A lone cysteine sits in a loop just ahead of a short helix in the bacillithiol system redox-active protein YtxJ, and the surface around it is our target site. The binder is a helical miniprotein of 94 residues. All structures and binding effects described here are computed; none is measured.

Target sequence: MGILGKLFGSEEKESKEEKQALPWQELNSIPQLDKIAEASKTKTQAIFKHSTRCGISRMVIRNFESSFDLAESQVDLYYLDLLNHRDVSSEVSAKFQVFHESPQFIVIRNGVVVHHSSHSMITPQVLHQYI

Starting binder: NKEEIKKQIKLYKKMIKITTKDIKTISKELKIAKKKGDSEKILKEYKDDLQDLKDHLRQLISILIALKKAKKEMGDDDDDDDDEEIIKLLKILQ

Predicted starting complex, target first:
Amino acid sequence: MGILGKLFGSEEKESKEEKQALPWQELNSIPQLDKIAEASKTKTQAIFKHSTRCGISRMVIRNFESSFDLAESQVDLYYLDLLNHRDVSSEVSAKFQVFHESPQFIVIRNGVVVHHSSHSMITPQVLHQYI
Amino acid sequence: NKEEIKKQIKLYKKMIKITTKDIKTISKELKIAKKKGDSEKILKEYKDDLQDLKDHLRQLISILIALKKAKKEMGDDDDDDDDEEIIKLLKILQ
Repeated sequence: MGILGKLFGSEEKESKEEKQALPWQELNSIPQLDKIAEASKTKTQAIFKHSTRCGISRMVIRNFESSFDLAESQVDLYYLDLLNHRDVSSEVSAKFQVFHESPQFIVIRNGVVVHHSSHSMITPQVLHQYI
Repeated sequence: NKEEIKKQIKLYKKMIKITTKDIKTISKELKIAKKKGDSEKILKEYKDDLQDLKDHLRQLISILIALKKAKKEMGDDDDDDDDEEIIKLLKILQ
């Protein structure tokens, strides 16, 4: 019996580090969009729209995560689950005047979209221009 | 350069394959949802997902065509079954 395995909570540490690898925040309500627009006056806001059922969207988000190199203090990074929050996605398109695509990456400063890209063109490297 | 263009062609072919499979999967799920009598809201979500995937596939094909043109202009011969593959993909978009 491995007593040492029980004494070390390495599984818990590994889980915490995985969550802290990218500073994802959930975007799951329409009121959050007003907060995002306001916060964008002082800190870059970024929204990643992801479709969990699509292999291409999973490939794109995985590549995004592997190349993301910004700190939590530099950007507010939002994850929008399209299958569960179609109403929020529609409001993002209406409020920020951007056509919906999936996956889609949207960068907001001063209440307006300063960058949007979709599908295979999505890269976190664009954020370096806006921080 | 020629090596970078070849890498990009391979990548776009992979993405096209994945996206084509996603379209087939979501088309199947839409048919099942219709037979189950799922709500109009659910059916619309599937239809919107399909349209977005088809739009993406169209974009990927356009980029692949441009990459193949660039490769040909660099004097690389080229010819393989890509034109037939592109034609098959365009039929899926119909």

The first mutant is D22L. In the binder's first helix, Asp22 rests against target Cys54 and hydrogen-bonds to the backbone of target Gly55 and Ile56. The predicted verdict is severely detrimental. No reliable binding pose emerges, plausibly because leucine cannot accept hydrogen bonds from the amides exposed at the start of the target helix.

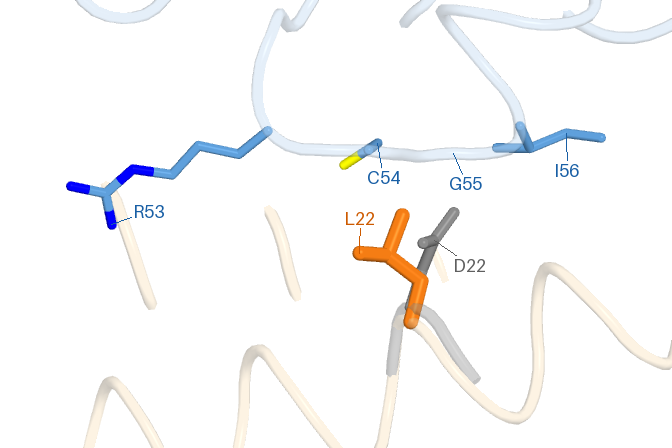
D22L beside target Cys54, Gly55 and Ile56, with the old side chain gray, the new one orange and target residues blue. These views use one predicted model apiece and draw its polar contacts as dashes; the discussion ignores those that don't recur across predictions.

D22K replaces the same backbone-binding aspartate with lysine. This is expected to make the design bind much worse. Again the binder cannot be placed with confidence. Lysine donates hydrogen bonds rather than accepting them, so polarity alone seems insufficient.

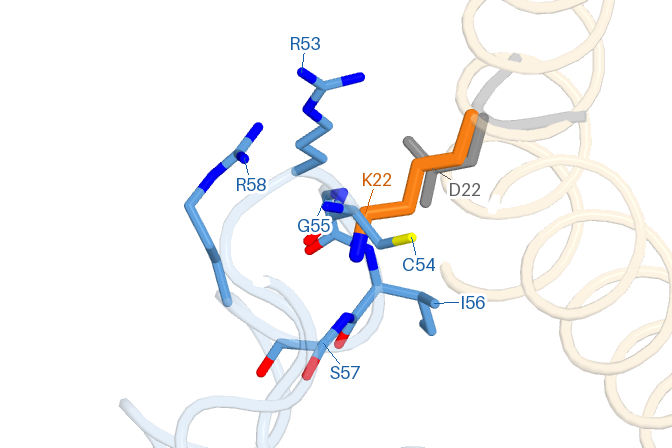
D22K beside target residues Arg53 through Arg58.

Now combine M15F, D48L and H56V. Binder Met15, in the first helix, touches target Ile56, Met59 and Ser120. In the binder's second helix, Asp48 has no steady partner, and His56 meets target Ile56 and His119. The takeaway is that predicted binding improves, making this the running best.

The pose shifts: Phe15 lies against target Ile56, His119 and Ser120, Leu48 reaches target Arg86, and Val56 makes only glancing contacts. Binder Gln8, Leu11 and Tyr12 join the interface, while Asp22 and Glu45 give up some contact. Better nonpolar packing may explain the gain, but no single substitution can claim it.

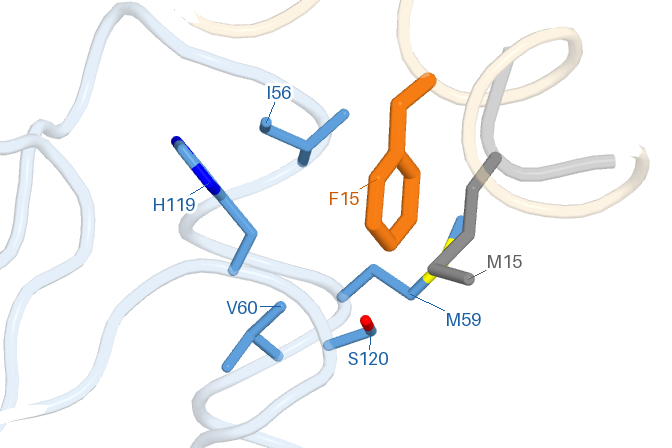
M15F among target Ile56, Met59, His119 and Ser120.

E45K reverses a charge in the second helix, where Glu45 grazes target Arg86. It leaves a stronger predicted binder and is carried forward. Lys45 now sits near that arginine's positive charge, and the new contacts of binder Gln8, Leu11 and Tyr12 fade. The contacts do not explain this gain.

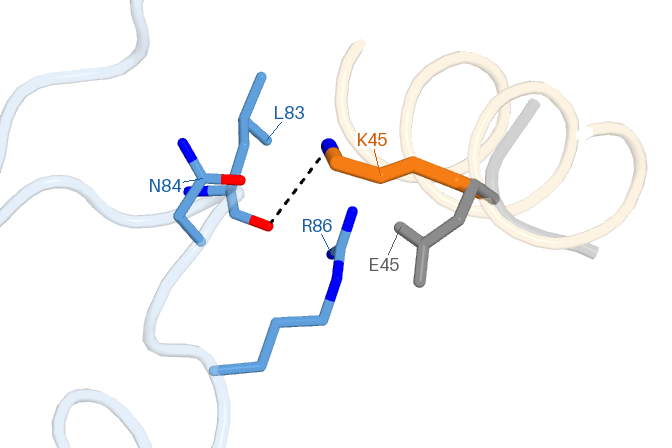
E45K near target Leu83, Asn84 and Arg86.

D49F changes a second-helix aspartate that touches target Leu83 and forms a salt bridge with target Arg86. The computed effect is strongly detrimental. No dependable pose is found, suggesting that the charge pair matters, that the ring does not fit, or both.

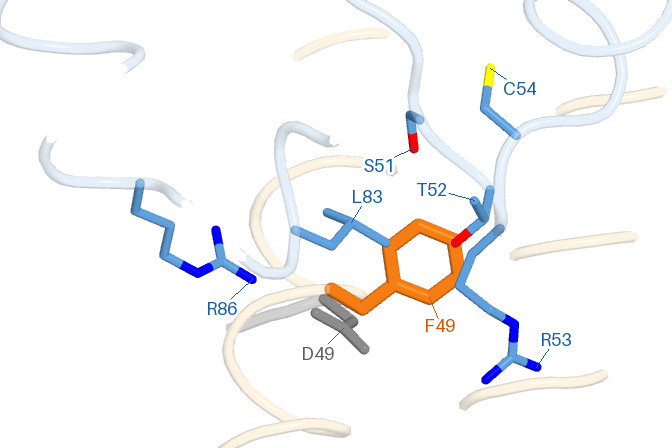
D49F with target Arg53, Cys54, Leu83 and Arg86.

Consider F15M, E29F and V56A together. In the running best, Phe15 contacts target Ile56, Met59 and Ser120, first-helix Glu29 pairs with target Arg53, and Val56 skims target Ile56 and Ser102. The mutant is predicted to bind far worse. Met15 keeps the same partners and Ala56 meets target His119, but Phe29 hardly reaches the arginine. The lost salt bridge is one plausible cause, and the lost ring at binder position 15 another.

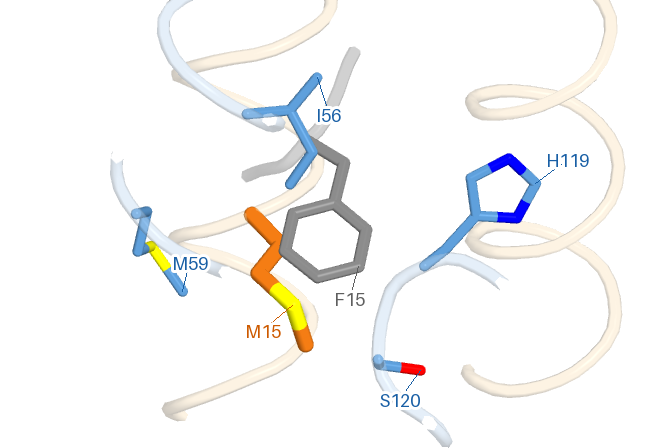
F15M among target Ile56, Met59, His119 and Ser120.

The next mutant carries Y12F, I18V and D52Y. On the first helix, Tyr12 brushes target His119 and Ser120, and Ile18 covers target Gly55. On the second, Asp52 touches target Leu83 and pairs with target Arg86. Modelled binding deteriorates.

Phe12 settles against target His119, Val18 adds target Ile56, and Tyr52 contacts target Leu82, Leu83 and Ser102 while hydrogen-bonding to His100. These additions may not repay the loss of a negative charge near the arginine.

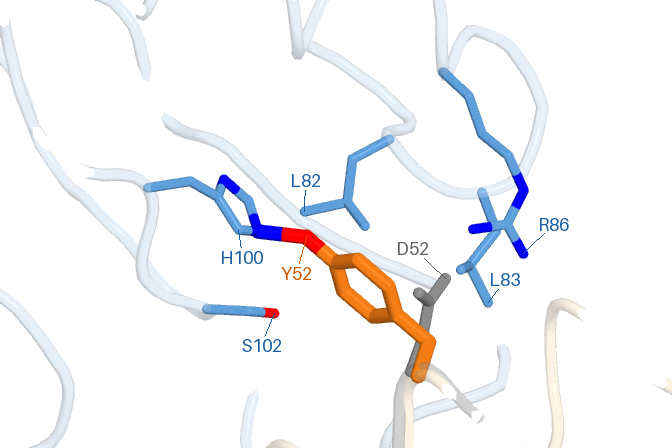
D52Y with target Leu82, Leu83, Arg86, His100 and Ser102.

K28A shortens a first-helix lysine that has no lasting target contact. It leaves an about equally good predicted binder, and the running best stands. Alanine makes no steady contact either, which probably explains the indifference.

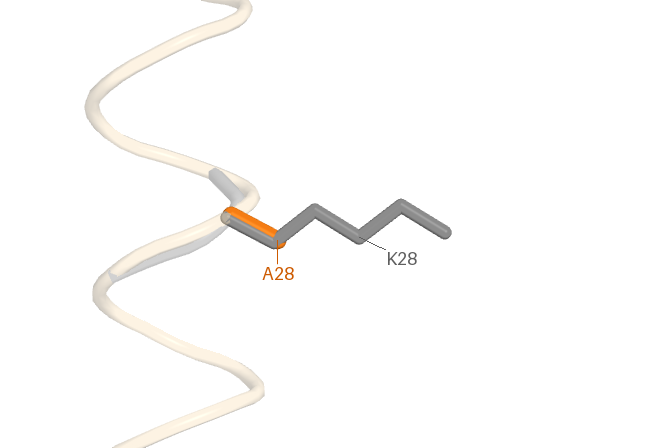
K28A, with no target residue close enough to draw.

I18Y and L48Q alter the side chains lying on target Gly55 and Arg86, respectively. The predicted verdict is heavily detrimental. Tyr18 contacts target Met59 instead, Gln48 stays on the arginine, and binder Asp49 loses target Leu83. Tyrosine may be too bulky to sit over the glycine, though the glutamine could share the blame.

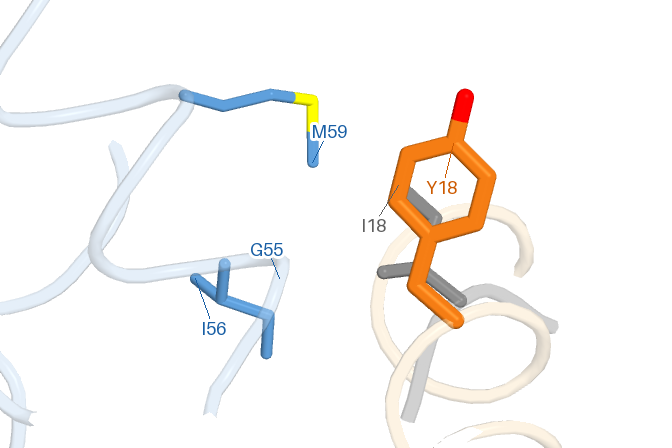
I18Y near target Gly55, Ile56 and Met59.

Take Y12Q, F15M and D52W. Tyr12 lightly touches target His119 and Ser120, Phe15 covers the patch around target Ile56, and Asp52 pairs with target Arg86. The combination is expected to bind much worse. It yields no trustworthy pose, perhaps because it removes two rings at one end of the interface and replaces an acid with a bulky indole at the other.

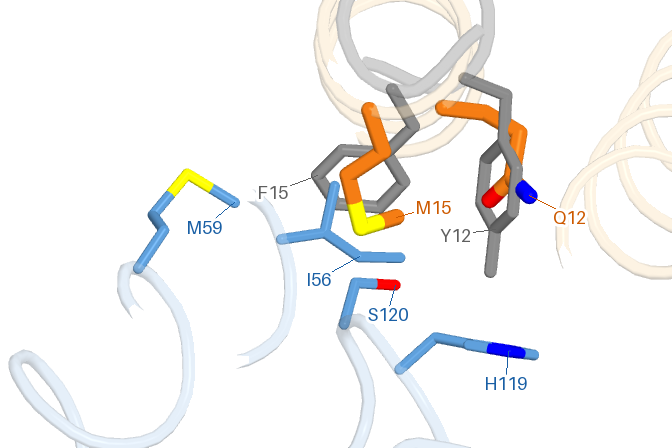
F15M and Y12Q with target Ile56, Met59, His119 and Ser120.

D52K and V56A change that same arginine-bound aspartate and the valine skimming target Ile56 and Ser102. Predicted binding deteriorates sharply. The complex has no well-defined arrangement; repulsion between Lys52 and target Arg86 is a reasonable guess, although binder Lys45 is tolerated near that arginine.

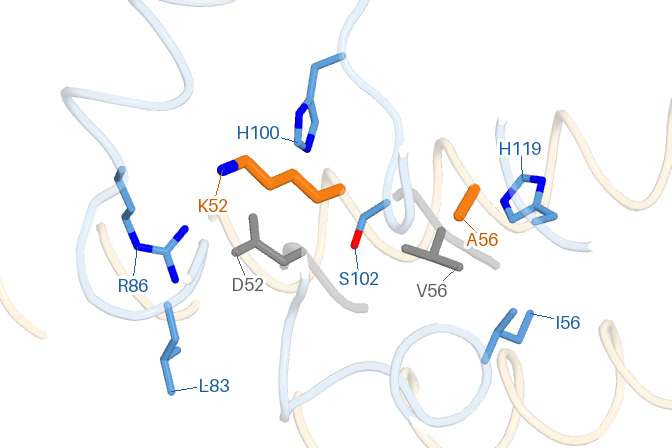
D52K and V56A with target Ile56, Leu83, Arg86 and Ser102.

D22L now comes with E29D. Asp22 holds the backbone of target Gly55, while Glu29 pairs with target Arg53. The pair leaves a far weaker predicted binder, with no reliable pose. Since D22L alone does similar harm to the starting design, we learn little about shortening Glu29.

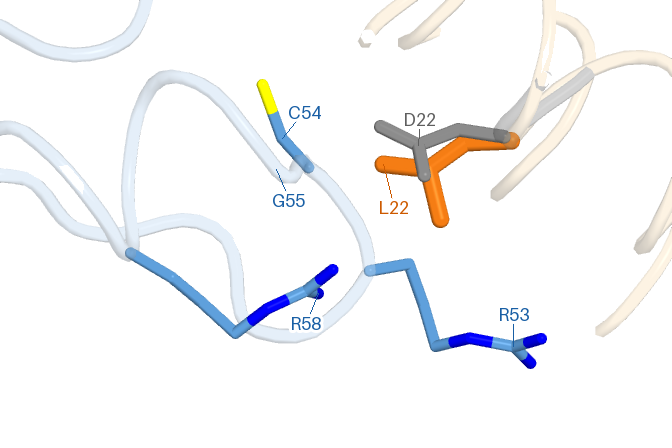
D22L beside target Arg53, Cys54, Gly55 and Arg58.

Y12K and L48F replace the tyrosine brushing target His119 and Ser120 and the leucine on target Arg86. The computed verdict is strongly detrimental. Lys12 grazes the serine and Phe48 stays on the arginine, but binder Asp52 loses target Leu83, and binder Leu60 loses target Ile56 and His119. The harm may come from loosened packing beyond the substituted positions.

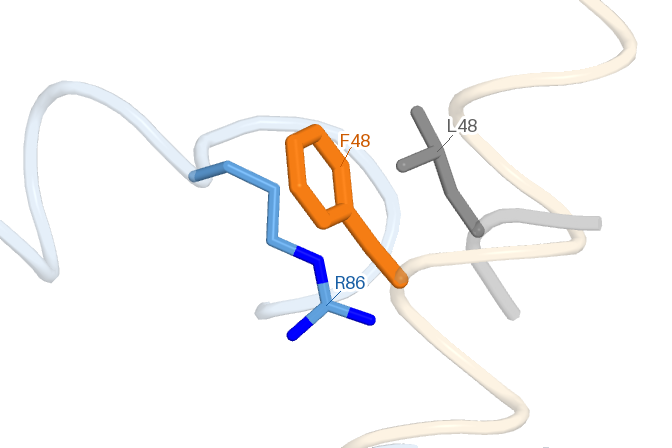
L48F beside target Arg86.

Next come F15L, K45M and Q59M. Phe15 sits on target Ile56, Met59 and Ser120, Lys45 lies near target Arg86, and second-helix Gln59 skims target His100, Glu101, Ser102 and His119. This mutant is modelled to bind far worse.

It adopts a different pose, with Leu15 on target Leu4, Phe8 and Met59, Met45 on target Ser89, Ser90 and His100, and binder Met59 without a steady partner. The substitutions together seem to undermine the earlier fit.

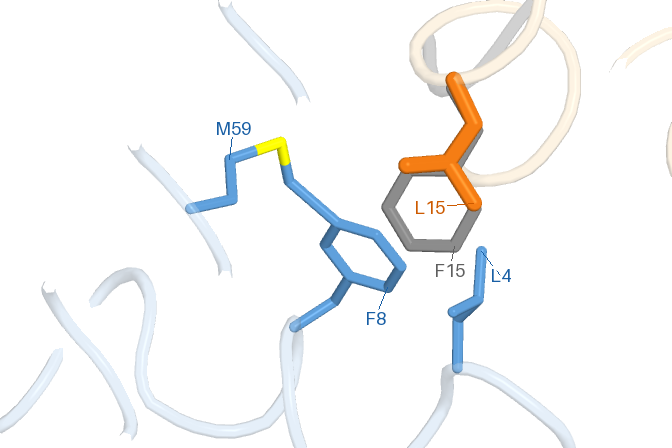
F15L with target Leu4, Phe8 and Met59.

D22V puts a small branched side chain where aspartate meets target Cys54 and Gly55. Predicted binding falls steeply, and no convincing pose remains. Like leucine and lysine, valine has no side-chain acceptor, which supports the idea that hydrogen bonding to the target backbone is needed here.

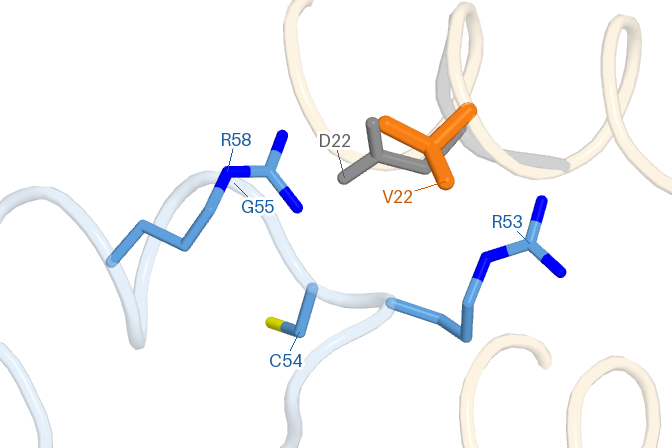
D22V beside target Arg53, Cys54, Gly55 and Arg58.

L60I and I87K change a second-helix leucine on target Ile56 and His119 and a third-helix isoleucine with no steady target contact. They leave a stronger predicted binder, which becomes the running best.

Ile60 keeps both partners, and Lys87 gains none. Elsewhere, binder Gln8 hydrogen-bonds to target Ser120, and the backbone of binder Leu48 to target Arg86. A subtle reseating may be responsible, but we cannot assign it to either substitution.

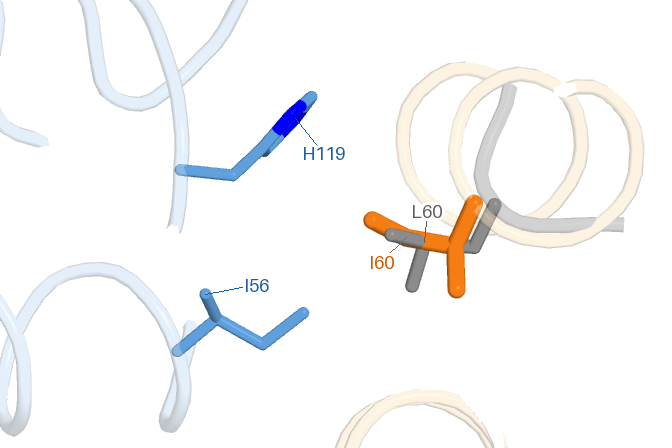
L60I beside target Ile56 and His119.

Consider I26Y, Y46D and K47R. First-helix Ile26 lies against target Arg53; in the second helix, Tyr46 grazes that arginine and Lys47 has no steady partner. The predicted effect is severely detrimental. With no dependable pose, we can only suspect crowding around the arginine or disturbed packing between the binder's helices.

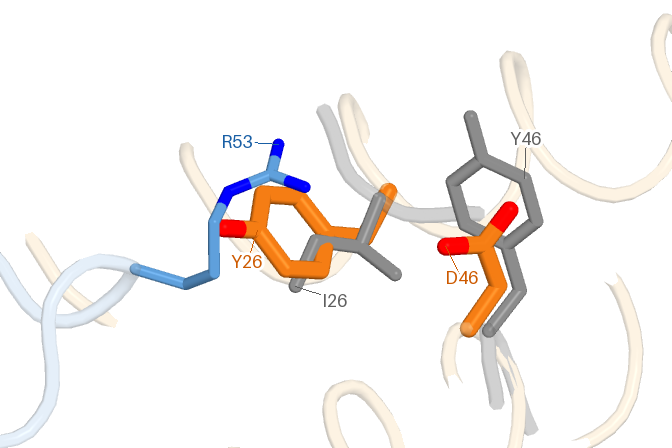
I26Y and Y46D around target Arg53.

D52E and D78G lengthen the acid on target Leu83 and Arg86 and replace a loop aspartate that has no steady target contact. The mutant is expected to bind about as well, and is not kept. Glu52 touches target Leu82 and Leu83 and trades the salt bridge for a hydrogen bond to target His100. That particular bridge thus appears dispensable, at least when the residue stays acidic.

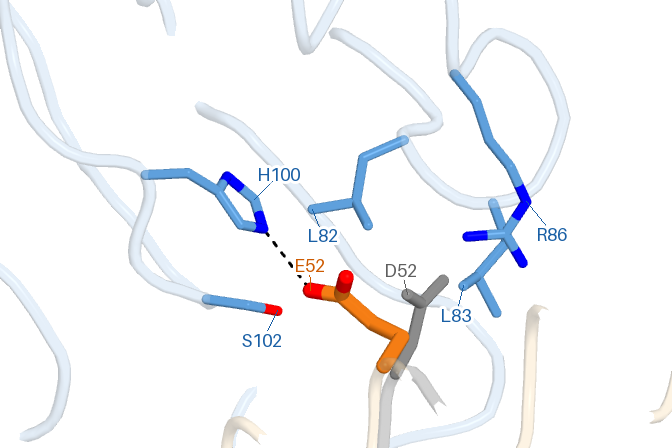
D52E with target Leu82, Leu83, Arg86 and His100.

The overall best design carries M15F, E45K, D48L, H56V, L60I and I87K. It is predicted to bind far better than the start, with a confidently modelled interface.

Final binder: NKEEIKKQIKLYKKFIKITTKDIKTISKELKIAKKKGDSEKILKKYKLDLQDLKDVLRQIISILIALKKAKKEMGDDDDDDDDEEIKKLLKILQ

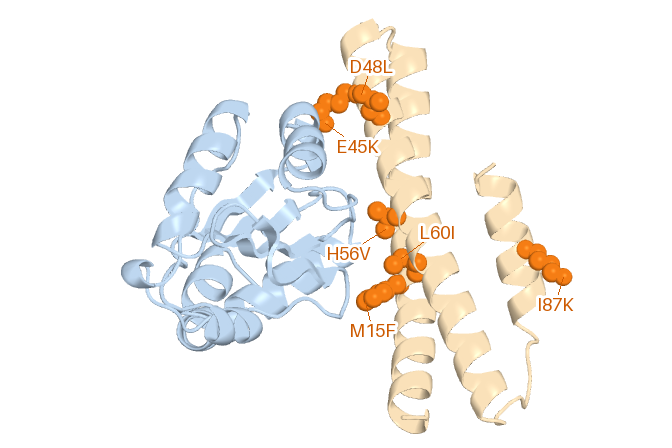
The final complex, with the target pale blue, the binder pale orange and side chains that differ from the start as orange spheres.

What does this target want? The predictions most clearly favor two binder aspartates: Asp22 against target Cys54 and the Gly55 backbone, and Asp49 paired with target Arg86. Evidence from combined substitutions also favors Glu29 and Ile26 at target Arg53, and either acid at binder position 52.

Around these, the predictions favor closely fitted nonpolar side chains: Phe15 and Ile60 around target Ile56, Ile18 over target Gly55, and Leu48 along target Arg86, though none is tested alone. Lysine is preferred to glutamate at binder position 45, for reasons that remain unclear. The changes to avoid, as modelled, are those that trade the anchoring acids for nonpolar, aromatic or positive side chains, even when the replacement touches more of the target.